Mutations in a minibinder against a Rubrivivax pictus PEP-CTERM protein

The starting design is an 85-residue minibinder that lays its second strand alongside a strand of its target, a PEP-CTERM protein-sorting domain-containing protein from Rubrivivax pictus. All structures and binding outcomes here are computer predictions, not measurements.

Target sequence: MAVQAGTQTFEVKANANSLATTARDAVPLNTGITLNLGDALAISATGLWDGGGCGIFDANGTTCYGNDPITGINYFSLIGKIGADALADNTWFKVGTSYSGVAASAGTLYLAFLDTDSFNNSGFVTASVTAVPEAASWALMLAGLAGVTAVRQVRRRQRA

Starting design: MSELRKFKLPGKVASSGTKEENRAIVEQLKKVLSEEFGPDVKLNIQVPDKKENGNNVMNVEVFYDGKRETLRFVLTKEGEIEEIP

Predicted complex (target, then binder):
């Protein structure tokens, strides 16, 4: 889907993009977005998905089954990882319906549905990802702050 | 509980805006936390839209030895990174 610079959208499927440890057919979604240290990363997610129990949920997941003991994240959440390999290093973080952060490692952004088994899963959430490369991070921060801090901000673009 | 971490961003960060501030923050956190948690430490830095005493908050997940721990920090206007409970 075409978006402004630095924003892309992805369908993250509860079945196909599950972080299932028991199934050979599920794999975290490779977004193809490469990040470097210091890049700003913002993710929002809409839609509902089904992990095969307790109902249908948004990207914030369910409280019905508690948290995955390895990640500490509640099941059926949208989760993310920045790295060289989707399955190496257990550095998954919760994305939920809204995430804002700063990349602490270089690598590719992966997105997944947190579950231990994918065969009963259905549906997807739509993740909108805005990533600012290190070289342009000041431009996104200034543009994002313009709507909130316009009365306080020096206009940098007129001075170039 | 007073054994909280405190360290300071390099003074040059302010002159180049948020790009260099982000990188300086990441590098300082990695330096300090790798000394405490080991050289293979990995981090996830979340910046929620909230403040503590007027300072931006960072939630830092630390991954080390197959474990994870969440630490909370503020970035002060003076360029210091201070841990909070």
């Amino acid at each position: 889907m075409a978006v402004q610079a630095g924003t892309q959208t992805f369908e993250v499927k509860a079945n196909a993009n599950s972080l299932a440890t028991t199934a050979r057919d599920a794999v975290p979604l490779n977004t193809g977005i490469t990040l470097n240290l210091g890049d700003a990363l913002a993710i929002s997610a809409t839609g509902l998905w089904d992990g095969g129990g307790c109902g249908i949920f948004d990207a914030n997941g369910t409280t019905c089954y508690g948290n995955d003991p390895i990640t500490g994240i509640n099941y059926f959440s949208l989760i993310g990882k920045i790295g060289a390999d989707a399955l190496a290093d257990n550095t998954w973080f919760k994305v939920g319906t809204s995430y804002s952060g700063v990349a602490a490692s270089a690598g590719t952004l992966y997105l997944a549905f947190l579950d231990t088994d994918s065969f009963n899963n259905s549906g997807f959430v739509t993740a909108s990802v805005t990533a600012v490369p290190e070289a342009a991070s000041w431009a996104l921060m200034l543009a994002g702050l313009a709507g909130v801090t316009a009365v306080r901000q020096v206009r940098r673009r007129q001075r170039a | 509980m007073s054994e909280l971490r405190k360290f300071k961003l390099p003074g040059k960060v302010a002159s180049s805006g948020t790009k260099e501030e982000n990188r300086a923050i990441v590098e300082q956190l990695k330096k300090v936390l790798s000394e405490e948690f080991g050289p293979d430490v990995k981090l996830n830095i979340q910046v929620p839209d909230k403040k503590e005493n007027g300072n931006n908050v960072m939630n830092v997940e630390v991954f080390y030895d197959g474990k994870r721990e969440t630490l909370r920090f503020v970035l002060t206007k003076e360029g210091e990174i201070e841990e909070i409970p």

Binder Ile45 and Val47 form backbone hydrogen bonds with target Val102 and Ser100. The binder's first helix rests against target Leu37, Gly38 and Ala104, and its Lys19 and Arg23 reach Glu134. Binder Lys42, Asn44, Phe63 and Arg68 meet the target loops around Thr71 and Asp89 to Phe93. Mutations always refer to the binder, and each round builds on, and is compared with, the running best.

1. I45F with R68N is expected to reduce affinity sharply, and no reliable pose emerges. Ile45 had paired with target Val102 and packed against Ala104, while Arg68 bonded to the backbone of target Thr71 and Trp92. Phenylalanine may crowd the strand, or asparagine may be too short to reach the loops.

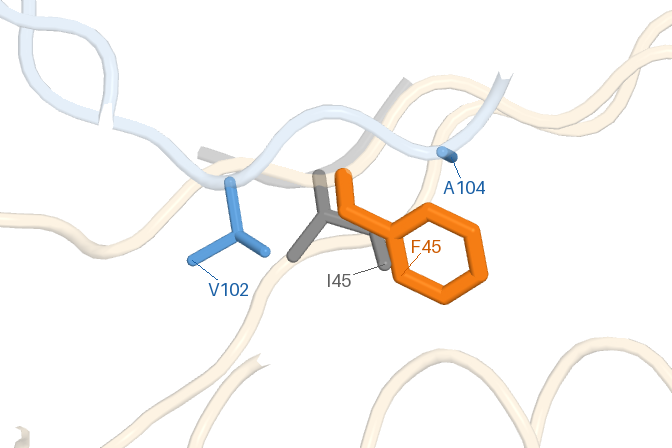
I45F overlaid on the earlier pose near Val102 and Ala104, with the old side chain gray, the new one orange and target residues blue. Here and below, any dashes link polar atoms that lie close in one sampled model; only those that persist from model to model count as bonds in the text.

2. G17D, L29F and V47I together bring a large expected drop in affinity, leaving the binder's placement uncertain. Only Val47 had a steady contact, its backbone bond to target Ser100. Isoleucine can make the same bond, so the contacts do not explain the loss.

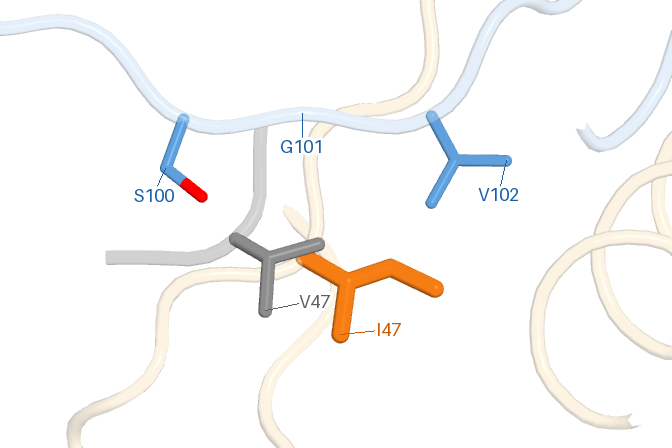
V47I overlaid on the earlier pose beside target Ser100, Gly101 and Val102.

3. S16F with P48M is expected to enhance affinity, and this becomes the running best. Neither loop position had a steady contact; now Phe16 packs against target Val102, plausibly covering a hydrophobic surface, while Met48 stays clear. The pose shifts: binder Lys19 gains a salt bridge to target Asp39, Arg23 loses its bridge to Glu134, and Asn44 trades Tyr99 for the Thr91 backbone. Neither mutation can be credited alone.

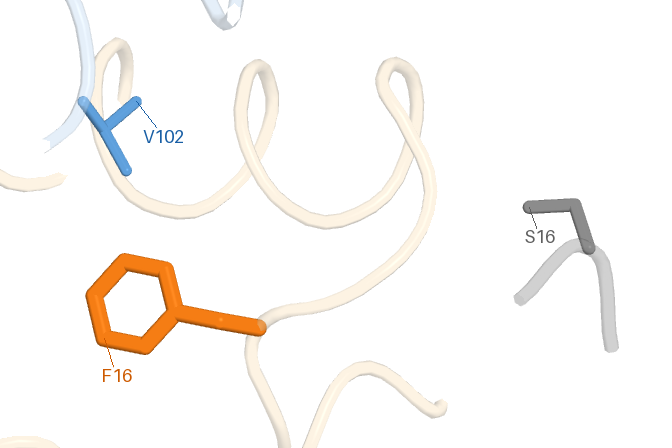
S16F near target Val102, with the old binder overlaid on the new pose.

4. Affinity is expected to fall steeply with E27W, E61Y and F63L, which yield no dependable pose. Phe63 had packed against target Thr91, Glu27 grazed Leu37, and Glu61 grazed Trp92 and Phe93. The new rings may be too bulky for these margins, or leucine may cover Thr91 poorly.

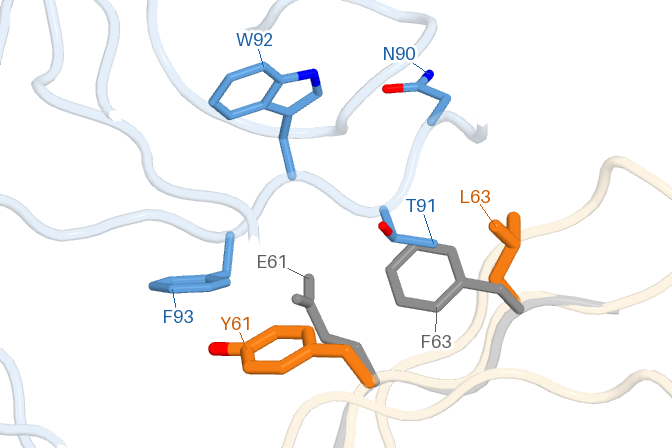
F63L and E61Y overlaid on the earlier pose beside target Asn90 to Phe93.

5. N22E with V26R is expected to reduce affinity greatly, and the complex cannot be modelled with confidence. Asn22 had bonded to the backbone of target Gly38 and packed on Val102, while Val26 sat against Leu37 and Ala104. Long, charged side chains probably suit this largely nonpolar patch poorly.

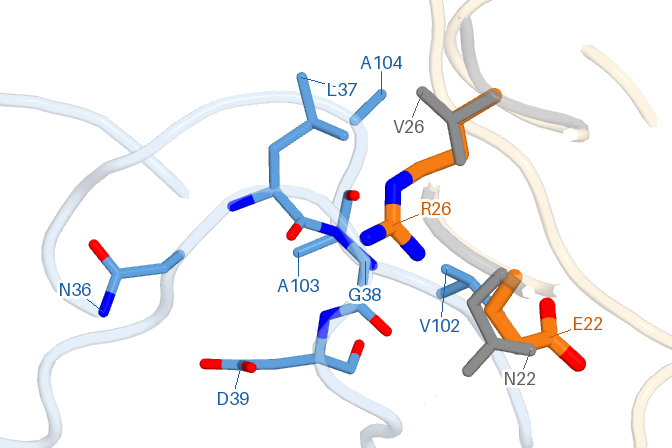
V26R and N22E overlaid on the earlier pose near target Leu37, Gly38, Val102 and Ala104.

6. N22D with V26L also carries a large expected loss of affinity, without a credible pose. Although these mutations are conservative, aspartate lacks the amide that can donate a hydrogen bond to target Gly38, and leucine may fit less well between Leu37 and Ala104.

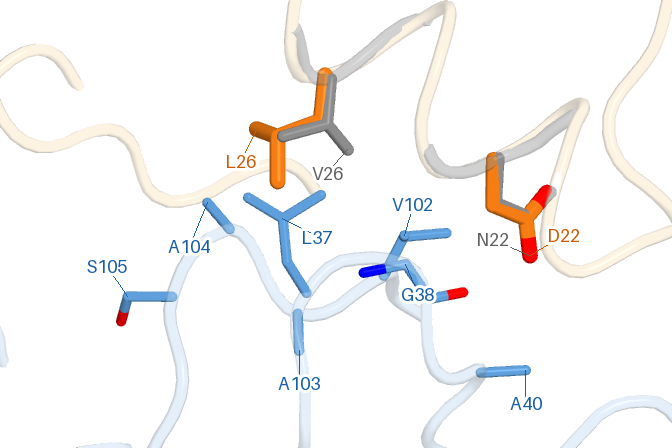
V26L and N22D overlaid on the earlier pose near target Leu37, Gly38 and Ala104.

7. Combining F16M, K19R and R68W is expected to reduce affinity substantially. Arg19 preserves the salt bridge to target Asp39, but Met16 only brushes Val102. Trp68 gives up arginine's backbone bonds to target Thr71, Asn90 and Trp92 and rests on Thr91, which binder Phe63 no longer touches. Ring packing seems a poor substitute for those bonds, though the mutation at position 16 may contribute.

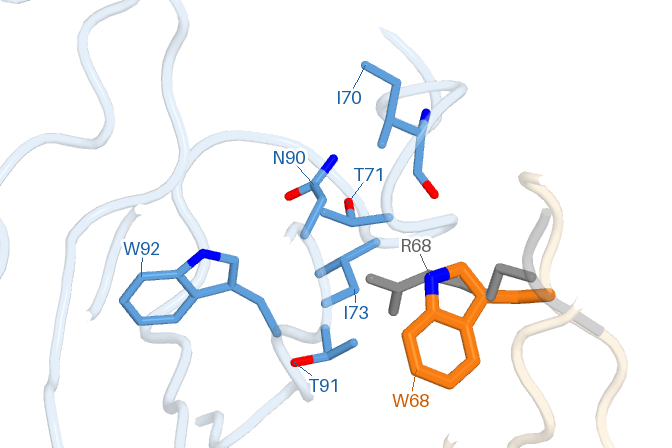
R68W among target Thr71, Asn90, Thr91 and Trp92.

8. Enhanced affinity is expected from G17D, R23E and A24V, which join S16F and P48M in the running best. Glu23 packs against target Leu37 as Arg23 did, and positions 17 and 24 still lack steady contacts. Binder Asn44 returns from the Thr91 backbone to target Tyr99. These small differences do not clearly account for the gain.

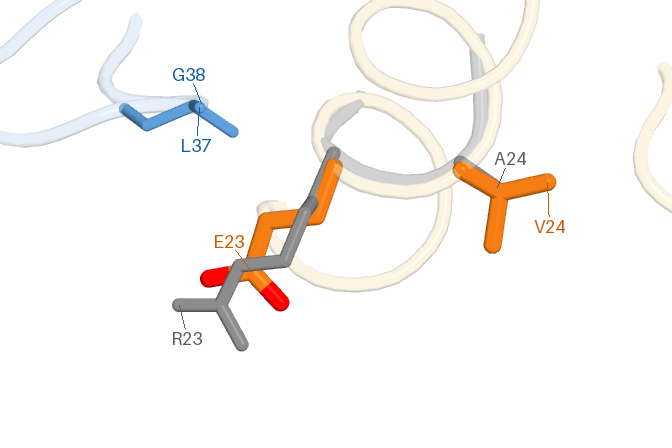
R23E and A24V near target Leu37 and Gly38.

9. V47I with I81L is expected to reduce affinity severely, with no trustworthy pose. Val47 had bonded to target Ser100 and packed on Gly101, whereas Ile81 had no steady target contact. An effect on the binder's own packing is possible, but the contacts offer no explanation.

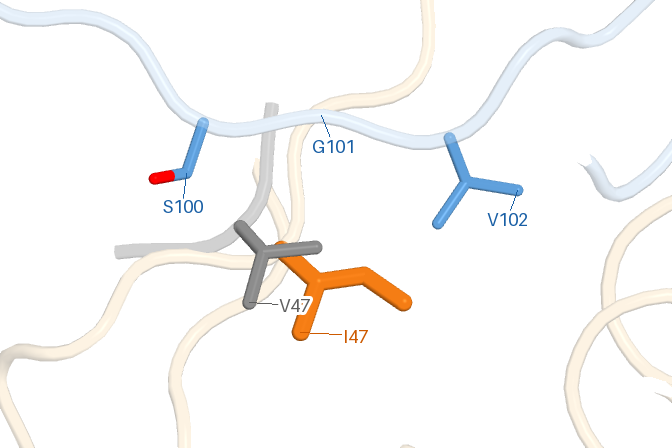
V47I overlaid on the earlier pose by target Ser100 to Val102.

10. For V47P with R68K, the expectation is reduced affinity. Pro47 packs on target Gly101 and Val102 but loses the Ser100 bond, consistent with proline's missing backbone NH. Lys68 bonds to target Thr71 but not Trp92, perhaps because its single amino group spans less than arginine's guanidinium. Binder Lys42 also loses its salt bridge to target Asp89.

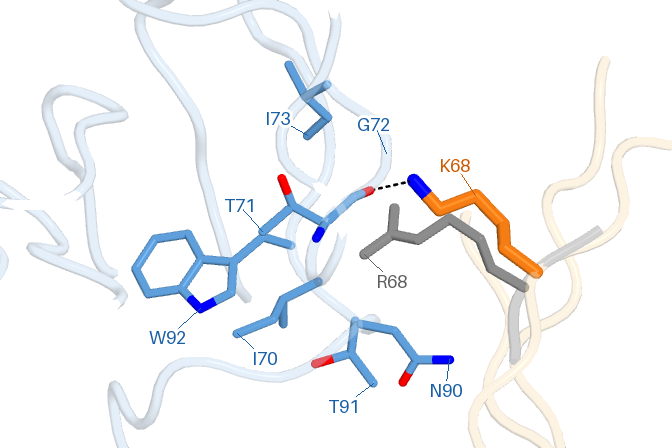
R68K near target Thr71 and Trp92.

11. A large reduction in affinity is expected from E27S with L43N, and the binder finds no convincing placement. Glu27 and Leu43 had only skimmed target Leu37 and Ala104, respectively. Replacing a hydrophobic strand residue with asparagine could unsettle the binder's fold, an effect these light contacts would not reveal.

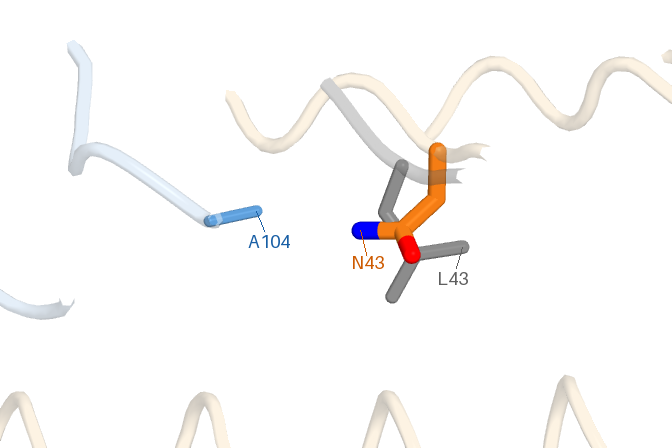
L43N overlaid on the earlier pose near target Ala104.

12. E23V, N53K and I81L are expected to reduce affinity markedly. The binder adopts a different pose, with Val23 on target Tyr65 where Glu23 had lain on Leu37. Positions 53 and 81 have no steady contacts before or after. Round 9 also included I81L, which makes it a suspect without isolating it.

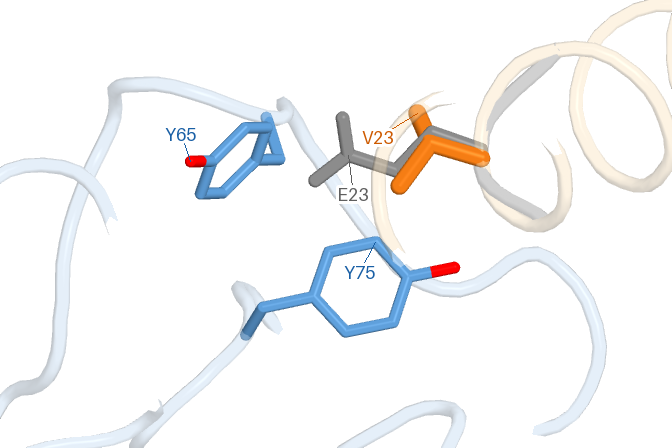
E23V near target Tyr65 and Tyr75, with the old binder overlaid on the new pose.

13. With K19H and I45V, expected affinity falls a long way. The binder relocates: His19 lies on target Phe124, and Val45 pairs with Asp58 instead of Val102. Histidine is shorter than lysine and mostly uncharged, so losing the salt bridge to target Asp39 may help release the original pose; the smaller valine could also contribute.

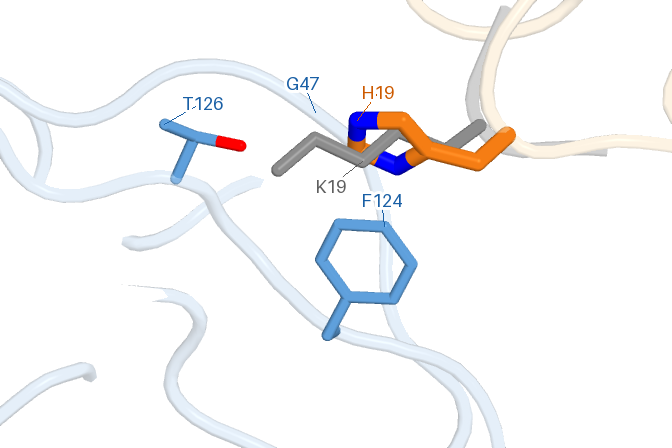
K19H near target Gly47, Phe124 and Thr126, with the old binder overlaid on the new pose.

14. V47I, K50E and E69K are expected to leave affinity essentially unchanged, and the running best stands. Ile47 retains the bond to target Ser100 and the Gly101 contact, and adds packing on Val102 and Trp138. Neither charge reversal makes a steady contact. V47I can thus be tolerated, which suggests that its companions mattered in rounds 2 and 9.

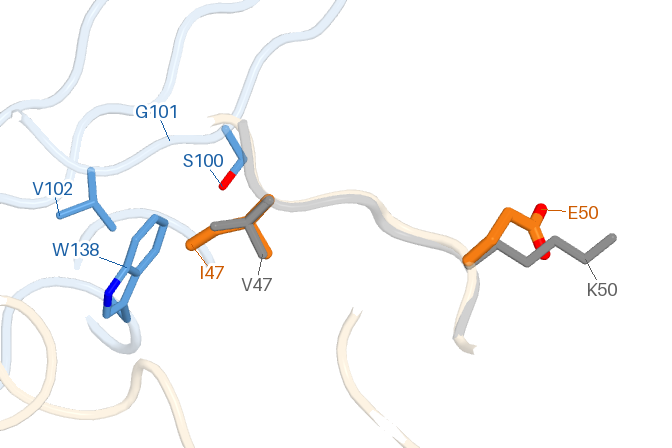
V47I and K50E, with target Ser100 to Val102 and Trp138.

15. Little change in affinity is expected from V47I, K50E and V74I, which are not carried forward. Ile47 again keeps the backbone bond to target Ser100 and extends to Val102, while positions 50 and 74 stay off the target. The extra methylene brings no evident benefit in this combination.

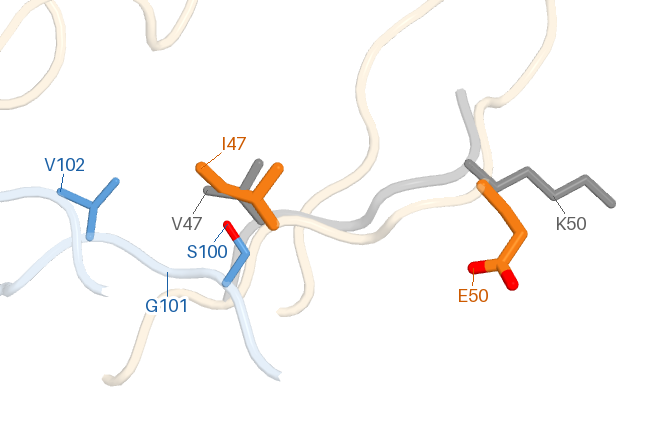
V47I and K50E, with target Ser100, Gly101 and Val102.

16. K19R with N22A is expected to reduce affinity heavily, and no reliable pose remains. Lys19 had bridged to target Asp39, as arginine also did in round 7. Suspicion therefore leans toward Ala22, whose methyl group cannot replace asparagine's hydrogen bond to target Gly38.

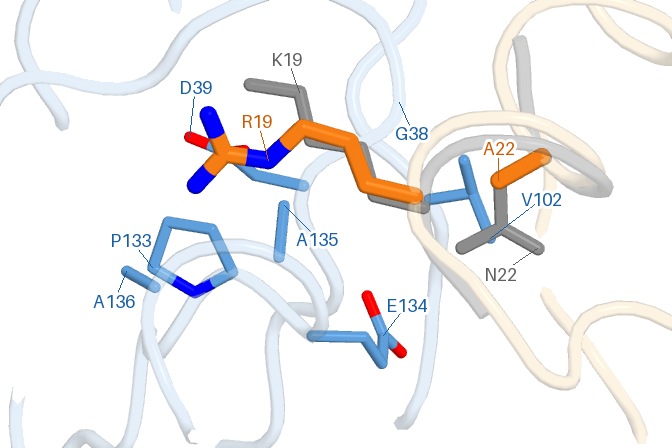
K19R and N22A overlaid on the earlier pose near target Gly38, Asp39, Val102 and Glu134.

17. E23K, K42R and I45T give a steep expected reduction in affinity and leave the pose undetermined. Glu23 had packed on target Leu37, Lys42 bridged to Asp89, and Ile45 paired with Val102. Arginine retains the charge at 42, but threonine makes the pairing strand more polar and position 23 reverses charge; the responsible mutation is unknown.

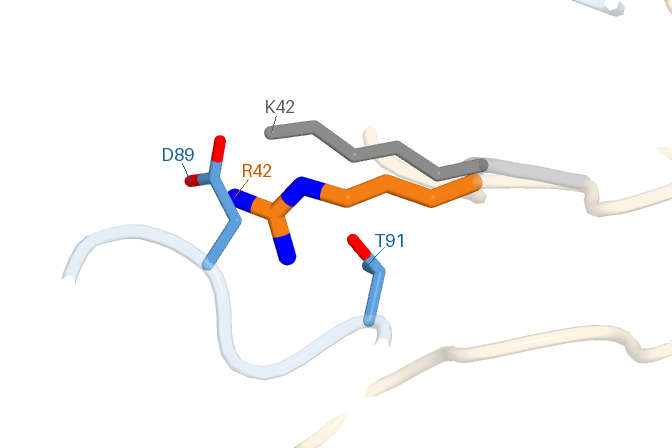
K42R overlaid on the earlier pose near target Asp89 and Thr91.

The best design overall comes from round 8 and carries S16F, G17D, R23E, A24V and P48M. It is expected to have higher affinity than the start, and its interface is confidently predicted.

Final design: MSELRKFKLPGKVASFDTKEENEVIVEQLKKVLSEEFGPDVKLNIQVMDKKENGNNVMNVEVFYDGKRETLRFVLTKEGEIEEIP

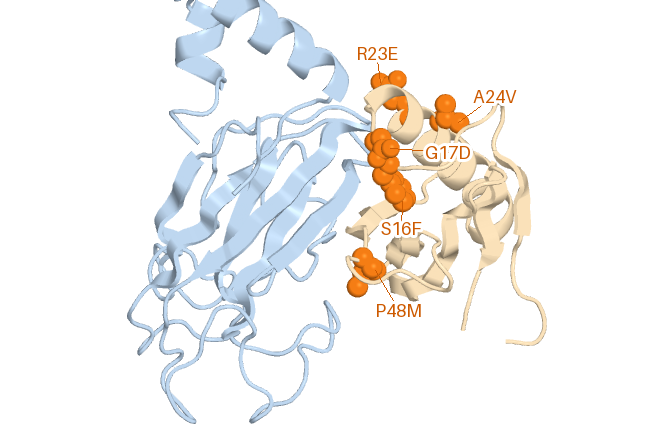
The final complex, with the target pale blue, the binder pale orange and side chains that differ from the start as orange spheres.

For this target, the predictions favor a binder strand that pairs with target Ser100 and Val102, with isoleucine at 45 and valine or isoleucine at 47, supported by Asn44 and Gln46 against target Tyr99. On the helix, they favor a positive side chain at 19 for target Asp39, asparagine at 22 for Gly38, compact valine at 26 against Leu37 and Ala104, and Lys30 for the Ala104 backbone. Facing the target's loops, they favor Lys42 for Asp89, Phe63 on Thr91, and arginine at 68 to bond with both Thr71 and Trp92.

Both predicted gains came from mutations at the margins of this interface, including Phe16 and Glu23, although Phe16 is not among the final design's main contacts. The predictions argue against proline at 47, charged or larger residues at 22 and 26, replacing Ile45 or Arg68, and disturbing Leu43 or Ile81. Every mutation was tested in combination, so these individual preferences remain inferences.